# Antibody Fv edits against a tail assembly chaperone

Target, tail assembly chaperone (possibly a single domain): MAKKFSIKRDPTFKATVNLPSPGQEPVPVEFTFKWMDRKELTKFNDDRYQFFVTKVPDYAKEEGVTGIDVAQFVIDYEVPQLRAIIAGWDIEEEFNDENLQALVEAGSELPAAIVNGYLASYDKAREGN

Starting Fv, with heavy (H:) and light (L:) chains each numbered sequentially: VH: QVQLQQSGPELVRPGASVKISCKASGYKSIYYAINWVKQRPGQGLEWIGWIMPYGGMIKYNEKFKGKATLTVDKSSSTAFMQLSSLTSEDSAVYFCATLLLKDDDYWGQGTTVTVSS VL: DIVMTQAAFSNPVTLGTSASISCRSSKSLLKSDGYNYLYWYLQRPGQSPQLLIYRASNRASGVPDRFSGSGSGTDFALRISRVEAEDVGVYYCGQTYSETVTFGTGTKLELK

Predicted structure:
Amino acid sequence: MAKKFSIKRDPTFKATVNLPSPGQEPVPVEFTFKWMDRKELTKFNDDRYQFFVTKVPDYAKEEGVTGIDVAQFVIDYEVPQLRAIIAGWDIEEEFNDENLQALVEAGSELPAAIVNGYLASYDKAREGN
Amino acid sequence: QVQLQQSGPELVRPGASVKISCKASGYKSIYYAINWVKQRPGQGLEWIGWIMPYGGMIKYNEKFKGKATLTVDKSSSTAFMQLSSLTSEDSAVYFCATLLLKDDDYWGQGTTVTVSS
Amino acid sequence: DIVMTQAAFSNPVTLGTSASISCRSSKSLLKSDGYNYLYWYLQRPGQSPQLLIYRASNRASGVPDRFSGSGSGTDFALRISRVEAEDVGVYYCGQTYSETVTFGTGTKLELK
Repeated sequence: MAKKFSIKRDPTFKATVNLPSPGQEPVPVEFTFKWMDRKELTKFNDDRYQFFVTKVPDYAKEEGVTGIDVAQFVIDYEVPQLRAIIAGWDIEEEFNDENLQALVEAGSELPAAIVNGYLASYDKAREGN
Repeated sequence: QVQLQQSGPELVRPGASVKISCKASGYKSIYYAINWVKQRPGQGLEWIGWIMPYGGMIKYNEKFKGKATLTVDKSSSTAFMQLSSLTSEDSAVYFCATLLLKDDDYWGQGTTVTVSS
Repeated sequence: DIVMTQAAFSNPVTLGTSASISCRSSKSLLKSDGYNYLYWYLQRPGQSPQLLIYRASNRASGVPDRFSGSGSGTDFALRISRVEAEDVGVYYCGQTYSETVTFGTGTKLELK
């Protein structure tokens, strides 16, 4: 099969992410991710930085805001964040909006692992965890 | 509301490593990025990097990549910075801080690291 | 990297008069949310830095109203009305526009 490099990348790519599993070894899961070009990836990272470093602590400082309120605020960001990068997954449940919501609600470490695995796929060299 | 308490002074030899800690106390402390700042005697403030306990995000000043390693233990609300391959240029006071967004920020008291033969 | 420029010394001031400290950034610190991500700190001798002003013009909690911040984009100033002895120290501007942080080199406030 002849192959040539193309400037136009496939719209998706596959990567394995080790999902945390309390009391057990991490579970390797294959994701189908949506490819982003340089400007798109930069915007994705800038939006992510602004949310976690600026918006979350600003919200958490508001009078009357509880830990549950902050958790929901983060979940409401993480669902569309993951939807922007995931096109499919090899998880027992079908990939759809309902199950994506459930994944994010299941544990804060799961969205983080997926995003880190996504971003790591763009690097050629890996440094320590 | 939030208090950052750093570990005590360190006297270390060239080529060694040191790990200093920054314990955060107070309500919702896991939602603040912990920054590390270097200040050599008579010098200004130099940012090393930050670590966000929630989500595991880390950013380094490129100058300090390979020199500093940032970690956090969420269960104890403690951030750590390890400095490796120490030289006299690493002798400084190191602060942790929640370099801030609105209302207020919090700074640790500083940890003096002295690299001496 | 965003470079933050400050003069090393302010003009000496008499207690009870005003002082002004300038800070210039190499890039606009105004983000699309309408905020300038510029911060002012005071470091008194032997102490940790203390936040005075966040997002260019907002006083931090517990900071006296004689401190005020102004400016937008690349040019910023800290004004201290009715300077007191406790205001002596080094004033740093700092930016958190993106993922990285940069401080100015500091401006020392001197009394006449």

All structures and binding effects described here were predicted by computation, and none was measured experimentally.

## Round 1: H:Lys28Met

H:Lys28Met, in CDR-H1, was predicted to improve binding over the starting design. The lysine had touched target Ala60 and hydrogen-bonded to the backbone of Ala60 and Val65. Methionine gave up those bonds but lay against target Ala60, Thr66, Gly67 and Val70, a largely nonpolar patch that probably suited an uncharged side chain. This design became the reference.

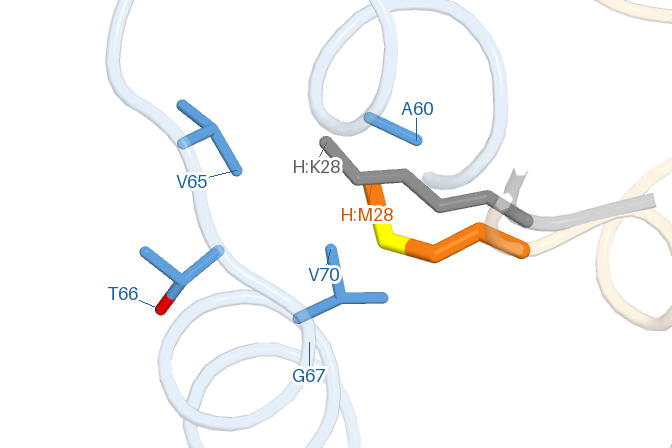
H:Lys28Met near target Ala60, Val65, Thr66, Gly67 and Val70, with the old side chain gray, the new one orange and target residues blue. Here and below, any dashes link polar atoms that lie close in one sampled model; the description keeps to bonds found in a majority of the models.

## Round 2: H:Lys102Thr

The CDR-H3 edit H:Lys102Thr came out behind the reference in the prediction. Lysine had contacted target Asp58 and Lys61 and formed a salt bridge with Glu62, whereas the short, neutral threonine only hydrogen-bonded to Asp58. H:Asp103 gained a salt bridge to target Lys61, but L:Arg55 lost its own to Asp58. Weaker pairing with these acidic residues may explain the result, and the edit was dropped.

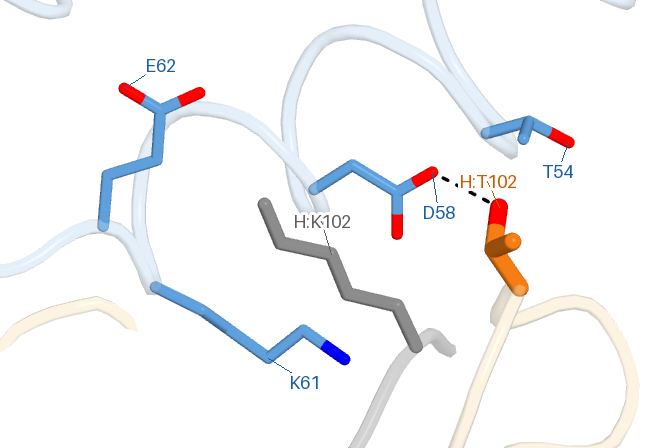
H:Lys102Thr with target Asp58, Lys61 and Glu62.

## Round 3: H:Leu101Phe and L:Ser98Val

Together, H:Leu101Phe (CDR-H3) and L:Ser98Val (CDR-L3) were expected to reduce affinity. Phenylalanine kept the leucine's contact with target Pro57 but not Lys61, and valine lost the serine's backbone hydrogen bond to target Tyr49. Salt bridges from H:Asp103 and H:Asp104 replaced CDR-H3's backbone bonds to target Lys61, apparently without compensating. Neither edit was retained.

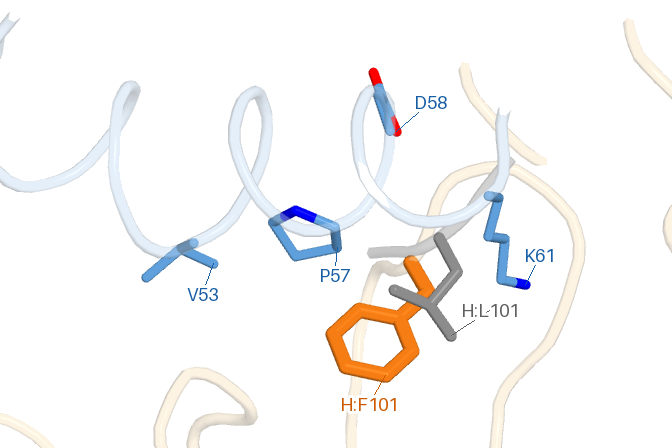
H:Leu101Phe with target Val53, Pro57, Asp58 and Lys61.

## Round 4: H:Gly55Leu

H:Gly55Leu, in CDR-H2, was predicted to impair binding severely and was discarded. Glycine had only grazed target Ala112 and Asn116. Leucine reached target Phe52, while H:Met52 lost contact with target Val53. These changes hardly account for so large an effect, although a bulky side chain may have crowded the site or strained the loop.

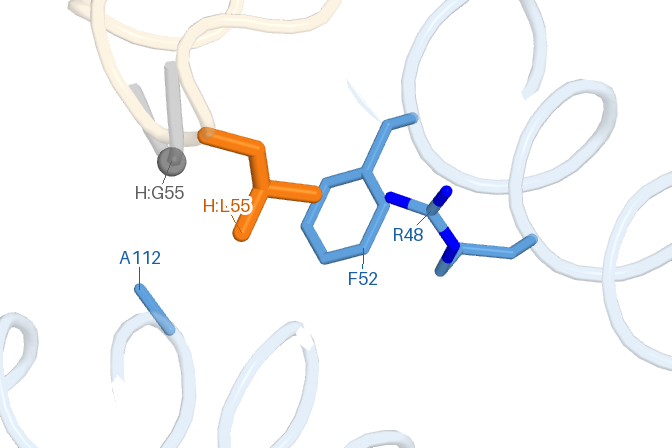
H:Gly55Leu with target Arg48, Phe52 and Ala112.

## Round 5: H:Lys102Tyr and L:Ser98Trp

The prediction put H:Lys102Tyr with L:Ser98Trp behind the reference. Tyrosine rested on target Asp58 but lost the lysine's links to Lys61 and Glu62, and tryptophan exchanged the serine's backbone bond to target Tyr49 for contact with Asp46. As in round 2, removing H:Lys102 coincided with loss of the L:Arg55 salt bridge. Aromatic rings seemed poor substitutes for these polar interactions, and the reference stood.

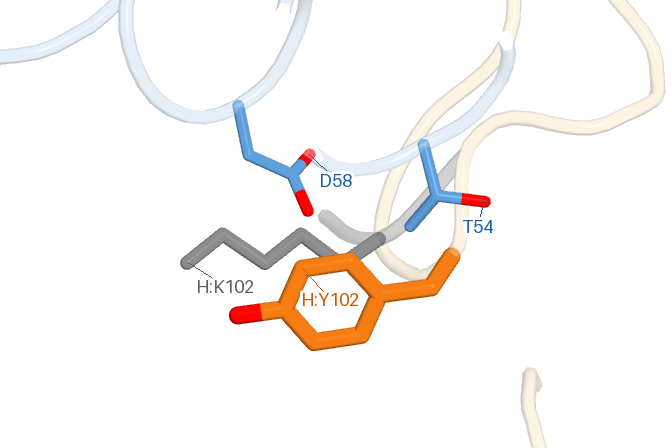
H:Lys102Tyr with target Thr54 and Asp58, the old binder overlaid on the new pose.

## Round 6: H:Tyr32Ser and H:Leu101Pro

Combining H:Tyr32Ser (CDR-H1) with H:Leu101Pro was expected to reduce affinity. Both original side chains had covered target Pro57 and Lys61, while their smaller replacements hardly reached the target. The binder shifted, gaining CDR-H2 backbone bonds to target Arg48 and Asn116 but losing those from CDR-H3 to Lys61. Uncovering Pro57 probably removed a support for the pose, and both edits were dropped.

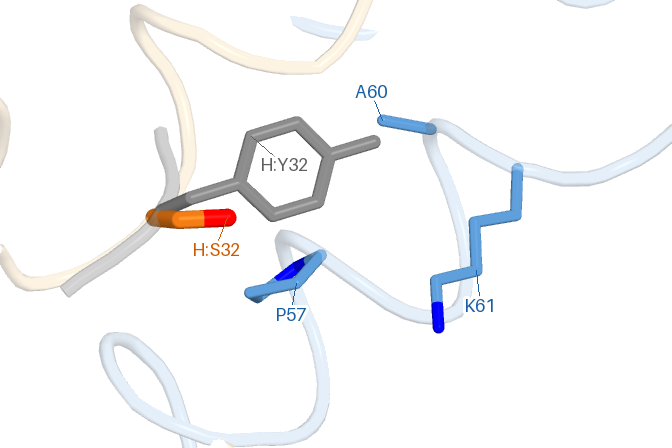
H:Tyr32Ser with target Pro57, Ala60 and Lys61.

## Round 7: H:Tyr32Val and H:Gly55His

H:Tyr32Val with H:Gly55His came out far behind in the prediction and was not kept. Valine only brushed target Pro57, and histidine pressed against target Phe52 as leucine had in round 4. Backbone hydrogen bonds to target Lys61 and Tyr49 disappeared, although Lys61 gained salt bridges. The resemblance to round 4 pointed to bulk at H:55, but losing the tyrosine may also have contributed.

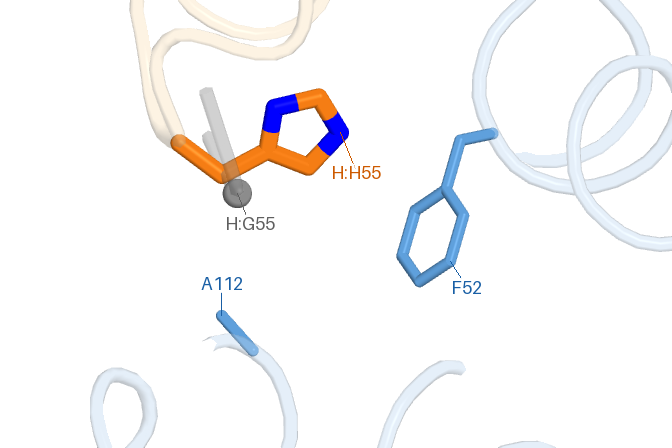
H:Gly55His with target Phe52 and Ala112.

## Round 8: H:Tyr31Trp and L:Glu99Phe

H:Tyr31Trp (CDR-H1) with L:Glu99Phe (CDR-L3) was expected to enhance affinity. Tryptophan kept the tyrosine's contacts with target Val56 and Val70 and extended to Val74. Glutamate had touched only target Tyr49, whereas phenylalanine also covered Gln50 and Val53. Burying more hydrophobic helix surface plausibly outweighed the backbone bonds lost by H:Lys102 and L:Ser98. The edits' separate contributions were unresolved, and both entered the reference.

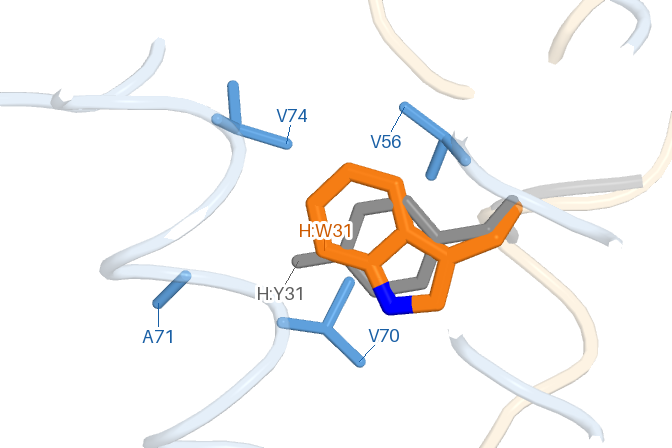
H:Tyr31Trp with target Val56, Val70, Ala71 and Val74.

## Round 9: H:Trp31Tyr and L:Tyr37Gln

The reversion H:Trp31Tyr, paired with L:Tyr37Gln in CDR-L1, was predicted to impair binding. The smaller ring at H:31 no longer reached target Val74, and glutamine lost the hydrogen bond that L:Tyr37 had made to target Gln50. This was consistent with a benefit from tryptophan, without isolating it. The reference was unchanged.

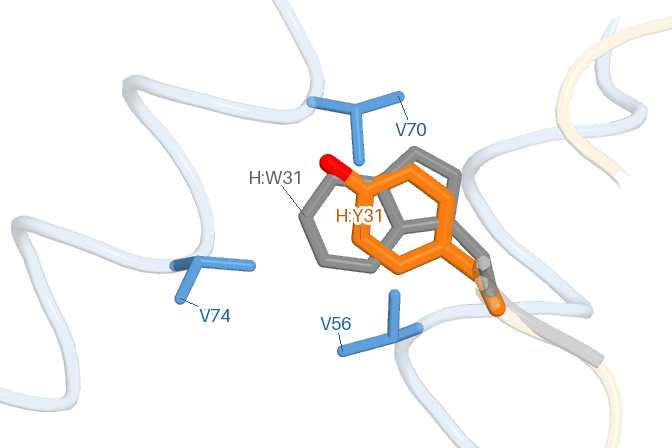
H:Trp31Tyr with target Val56, Val70 and Val74.

## Round 10: H:Met57Leu

H:Met57Leu, in CDR-H2, left predicted binding essentially unchanged. Like methionine, leucine lay against target Arg48, Tyr49 and Phe52, suggesting that a hydrophobic side chain of similar size served equally well. The reference kept methionine.

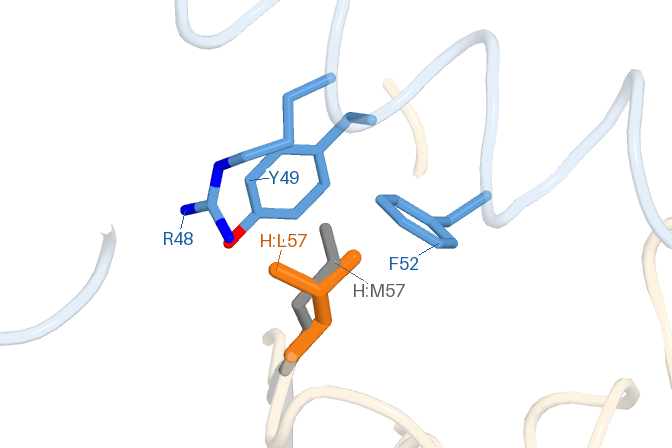
H:Met57Leu with target Arg48, Tyr49 and Phe52.

## Round 11: H:Tyr54Thr

The CDR-H2 edit H:Tyr54Thr came out about level with the reference in the prediction. Tyrosine had contacted target Phe52, Val74 and Ser108 and hydrogen-bonded to Glu78 and the Ser108 backbone, yet threonine made no persistent contact. New contacts from H:Tyr27 and H:Met28 to target Thr66 and Val65 may have compensated, or the tyrosine contributed less than its contacts implied. The edit was not adopted.

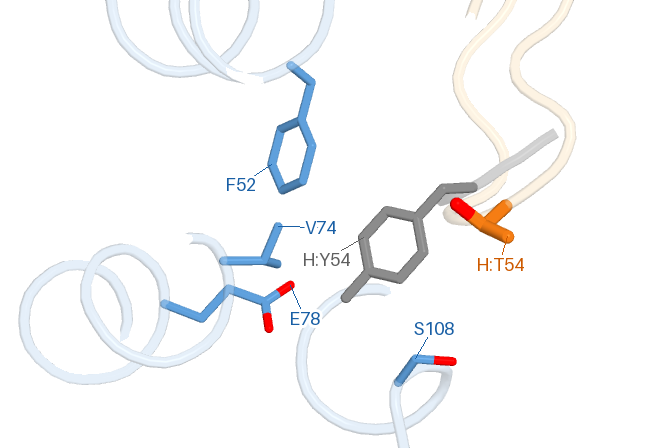
H:Tyr54Thr with target Phe52, Val74, Glu78 and Ser108.

## Round 12: H:Tyr54Phe and H:Asp103Glu

Little change in affinity was expected from H:Tyr54Phe with H:Asp103Glu (CDR-H3). Lacking the hydroxyl, phenylalanine lost the tyrosine's hydrogen bonds and only skimmed target Ser108 and Glu109. Glutamate, like aspartate, stayed at the fringe of target Lys61. The H:Tyr54 hydrogen bonds again appeared dispensable, and the reference stood.

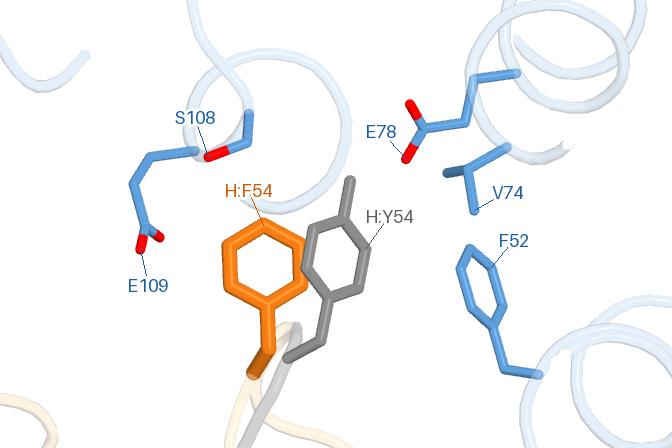
H:Tyr54Phe with target Phe52, Val74, Glu78, Ser108 and Glu109.

## Round 13: H:Gly55Asn and H:Leu100Gln

H:Gly55Asn with H:Leu100Gln (CDR-H3) came out ahead in the prediction and became the reference. Asparagine touched target Phe52 and Ala112 only lightly, and glutamine preserved the leucine's contact with target Val53. H:Lys102 regained its backbone bond to target Lys61, while framework H:Lys74 traded a salt bridge with target Glu109 for a hydrogen bond to Ser108.

These contacts did not clearly explain the gain or assign it to either edit. Asparagine readily adopts backbone conformations typical of glycine and is smaller than leucine or histidine, which may be why it was accommodated.

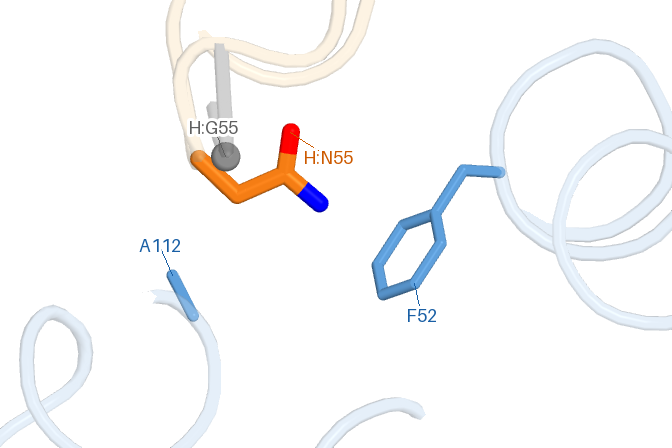
H:Gly55Asn with target Phe52 and Ala112.

## Round 14: L:Arg55Leu

L:Arg55Leu, in CDR-L2, was predicted to impair binding and was dropped. Arginine had formed a salt bridge with target Asp58, whereas leucine made no lasting contact. H:Tyr32 and H:Leu101 also lost touch with target Lys61. This single edit supported the inference that a positive charge opposite Asp58 mattered.

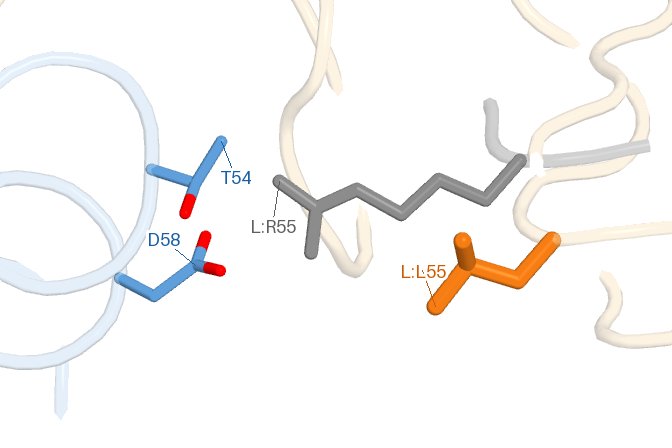
L:Arg55Leu with target Thr54 and Asp58.

## Round 15: H:Asp104Glu and L:Tyr37Phe

With H:Asp104Glu (CDR-H3) and L:Tyr37Phe, predicted affinity stayed about the same. The bond from H:104 to target Lys61 used the backbone and survived the longer side chain. Phenylalanine retained contact with target Thr54 but lost the hydrogen bond to Gln50, which therefore seemed to add little. Neither edit was carried forward.

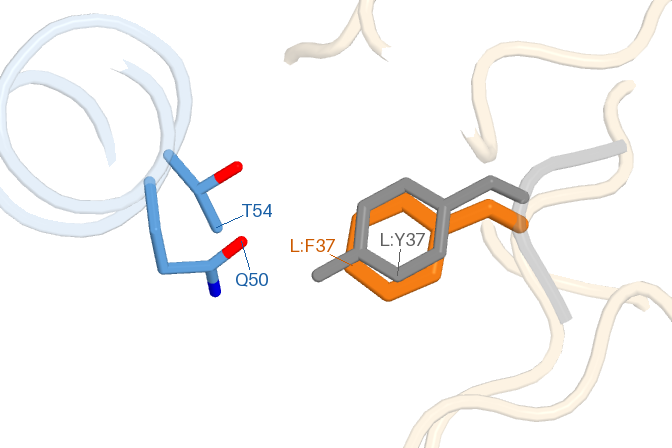
L:Tyr37Phe with target Gln50 and Thr54.

## Round 16: L:Tyr37Asn

L:Tyr37Asn was predicted neither to improve nor to impair binding appreciably, and was not adopted. Asparagine lost the tyrosine's contacts with both target Gln50 and Thr54. This tolerance suggested that the setback in round 9 owed more to removing H:Trp31, although glutamine at L:37 was never tested alone.

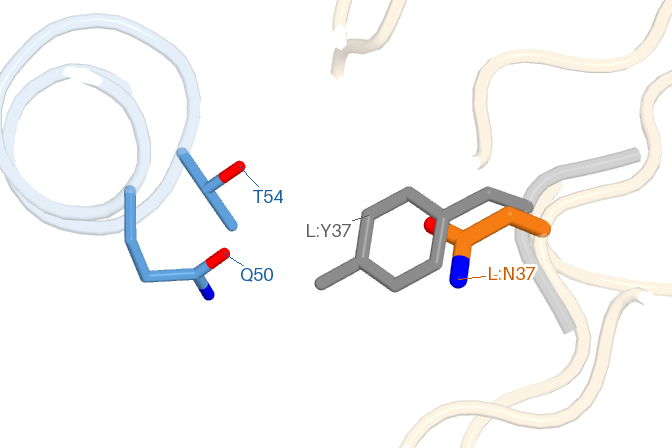
L:Tyr37Asn with target Gln50 and Thr54.

## Round 17: H:Tyr54Leu and H:Met57Val

H:Tyr54Leu with H:Met57Val was expected to reduce affinity. Leucine made only glancing contact with target Phe52, Val74 and Ser108 and lost the bond to Glu78. Valine kept target Tyr49 but fell short of Arg48 and Phe52. Because H:54 had tolerated other edits, the shorter H:57 side chain was the likelier cause, though both may have acted by uncovering Phe52. Neither was kept.

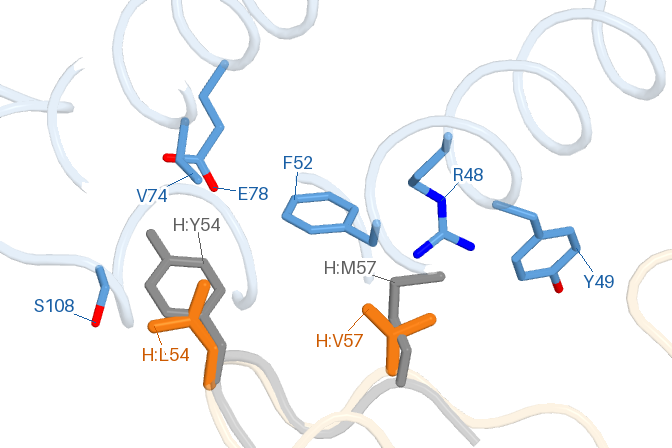
H:Tyr54Leu and H:Met57Val with target Arg48, Tyr49, Phe52, Val74, Glu78 and Ser108.

## Final design and target preferences

The best design was the reference from round 13, carrying H:Lys28Met, H:Tyr31Trp, H:Gly55Asn, H:Leu100Gln and L:Glu99Phe. It came out far ahead of the starting design in the prediction, with a confidently modelled interface.

Final sequence: VH: QVQLQQSGPELVRPGASVKISCKASGYMSIWYAINWVKQRPGQGLEWIGWIMPYNGMIKYNEKFKGKATLTVDKSSSTAFMQLSSLTSEDSAVYFCATLQLKDDDYWGQGTTVTVSS VL: DIVMTQAAFSNPVTLGTSASISCRSSKSLLKSDGYNYLYWYLQRPGQSPQLLIYRASNRASGVPDRFSGSGSGTDFALRISRVEAEDVGVYYCGQTYSFTVTFGTGTKLELK

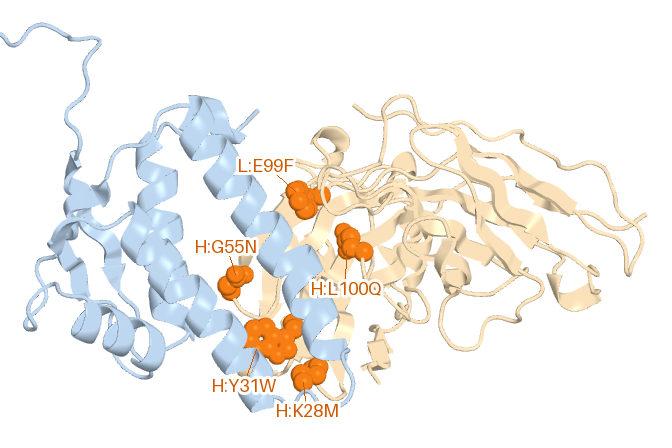
The final complex, with the target pale blue, the binder pale orange and side chains differing from the start as orange spheres.

The predictions favored broad hydrophobic coverage of the target's helices: methionine at H:28 over Ala60 and Val65 to Val70, tryptophan at H:31 over Val56, Val70 and Val74, and phenylalanine at L:99 over Tyr49 and Val53. They also favored keeping H:Tyr32 and H:Leu101 on target Pro57, and methionine or leucine at H:57 beside target Phe52, although much of this evidence came from paired edits. Near target Asp58, the positive charges of L:Arg55 and H:Lys102 were preferred.

H:55 suited glycine or asparagine, the latter tested only alongside H:Gln100, while H:54 and L:37 tolerated several replacements despite their visible contacts. The predictions argued against bulky residues at H:55, smaller side chains over target Pro57, and removing the basic residues facing target Asp58.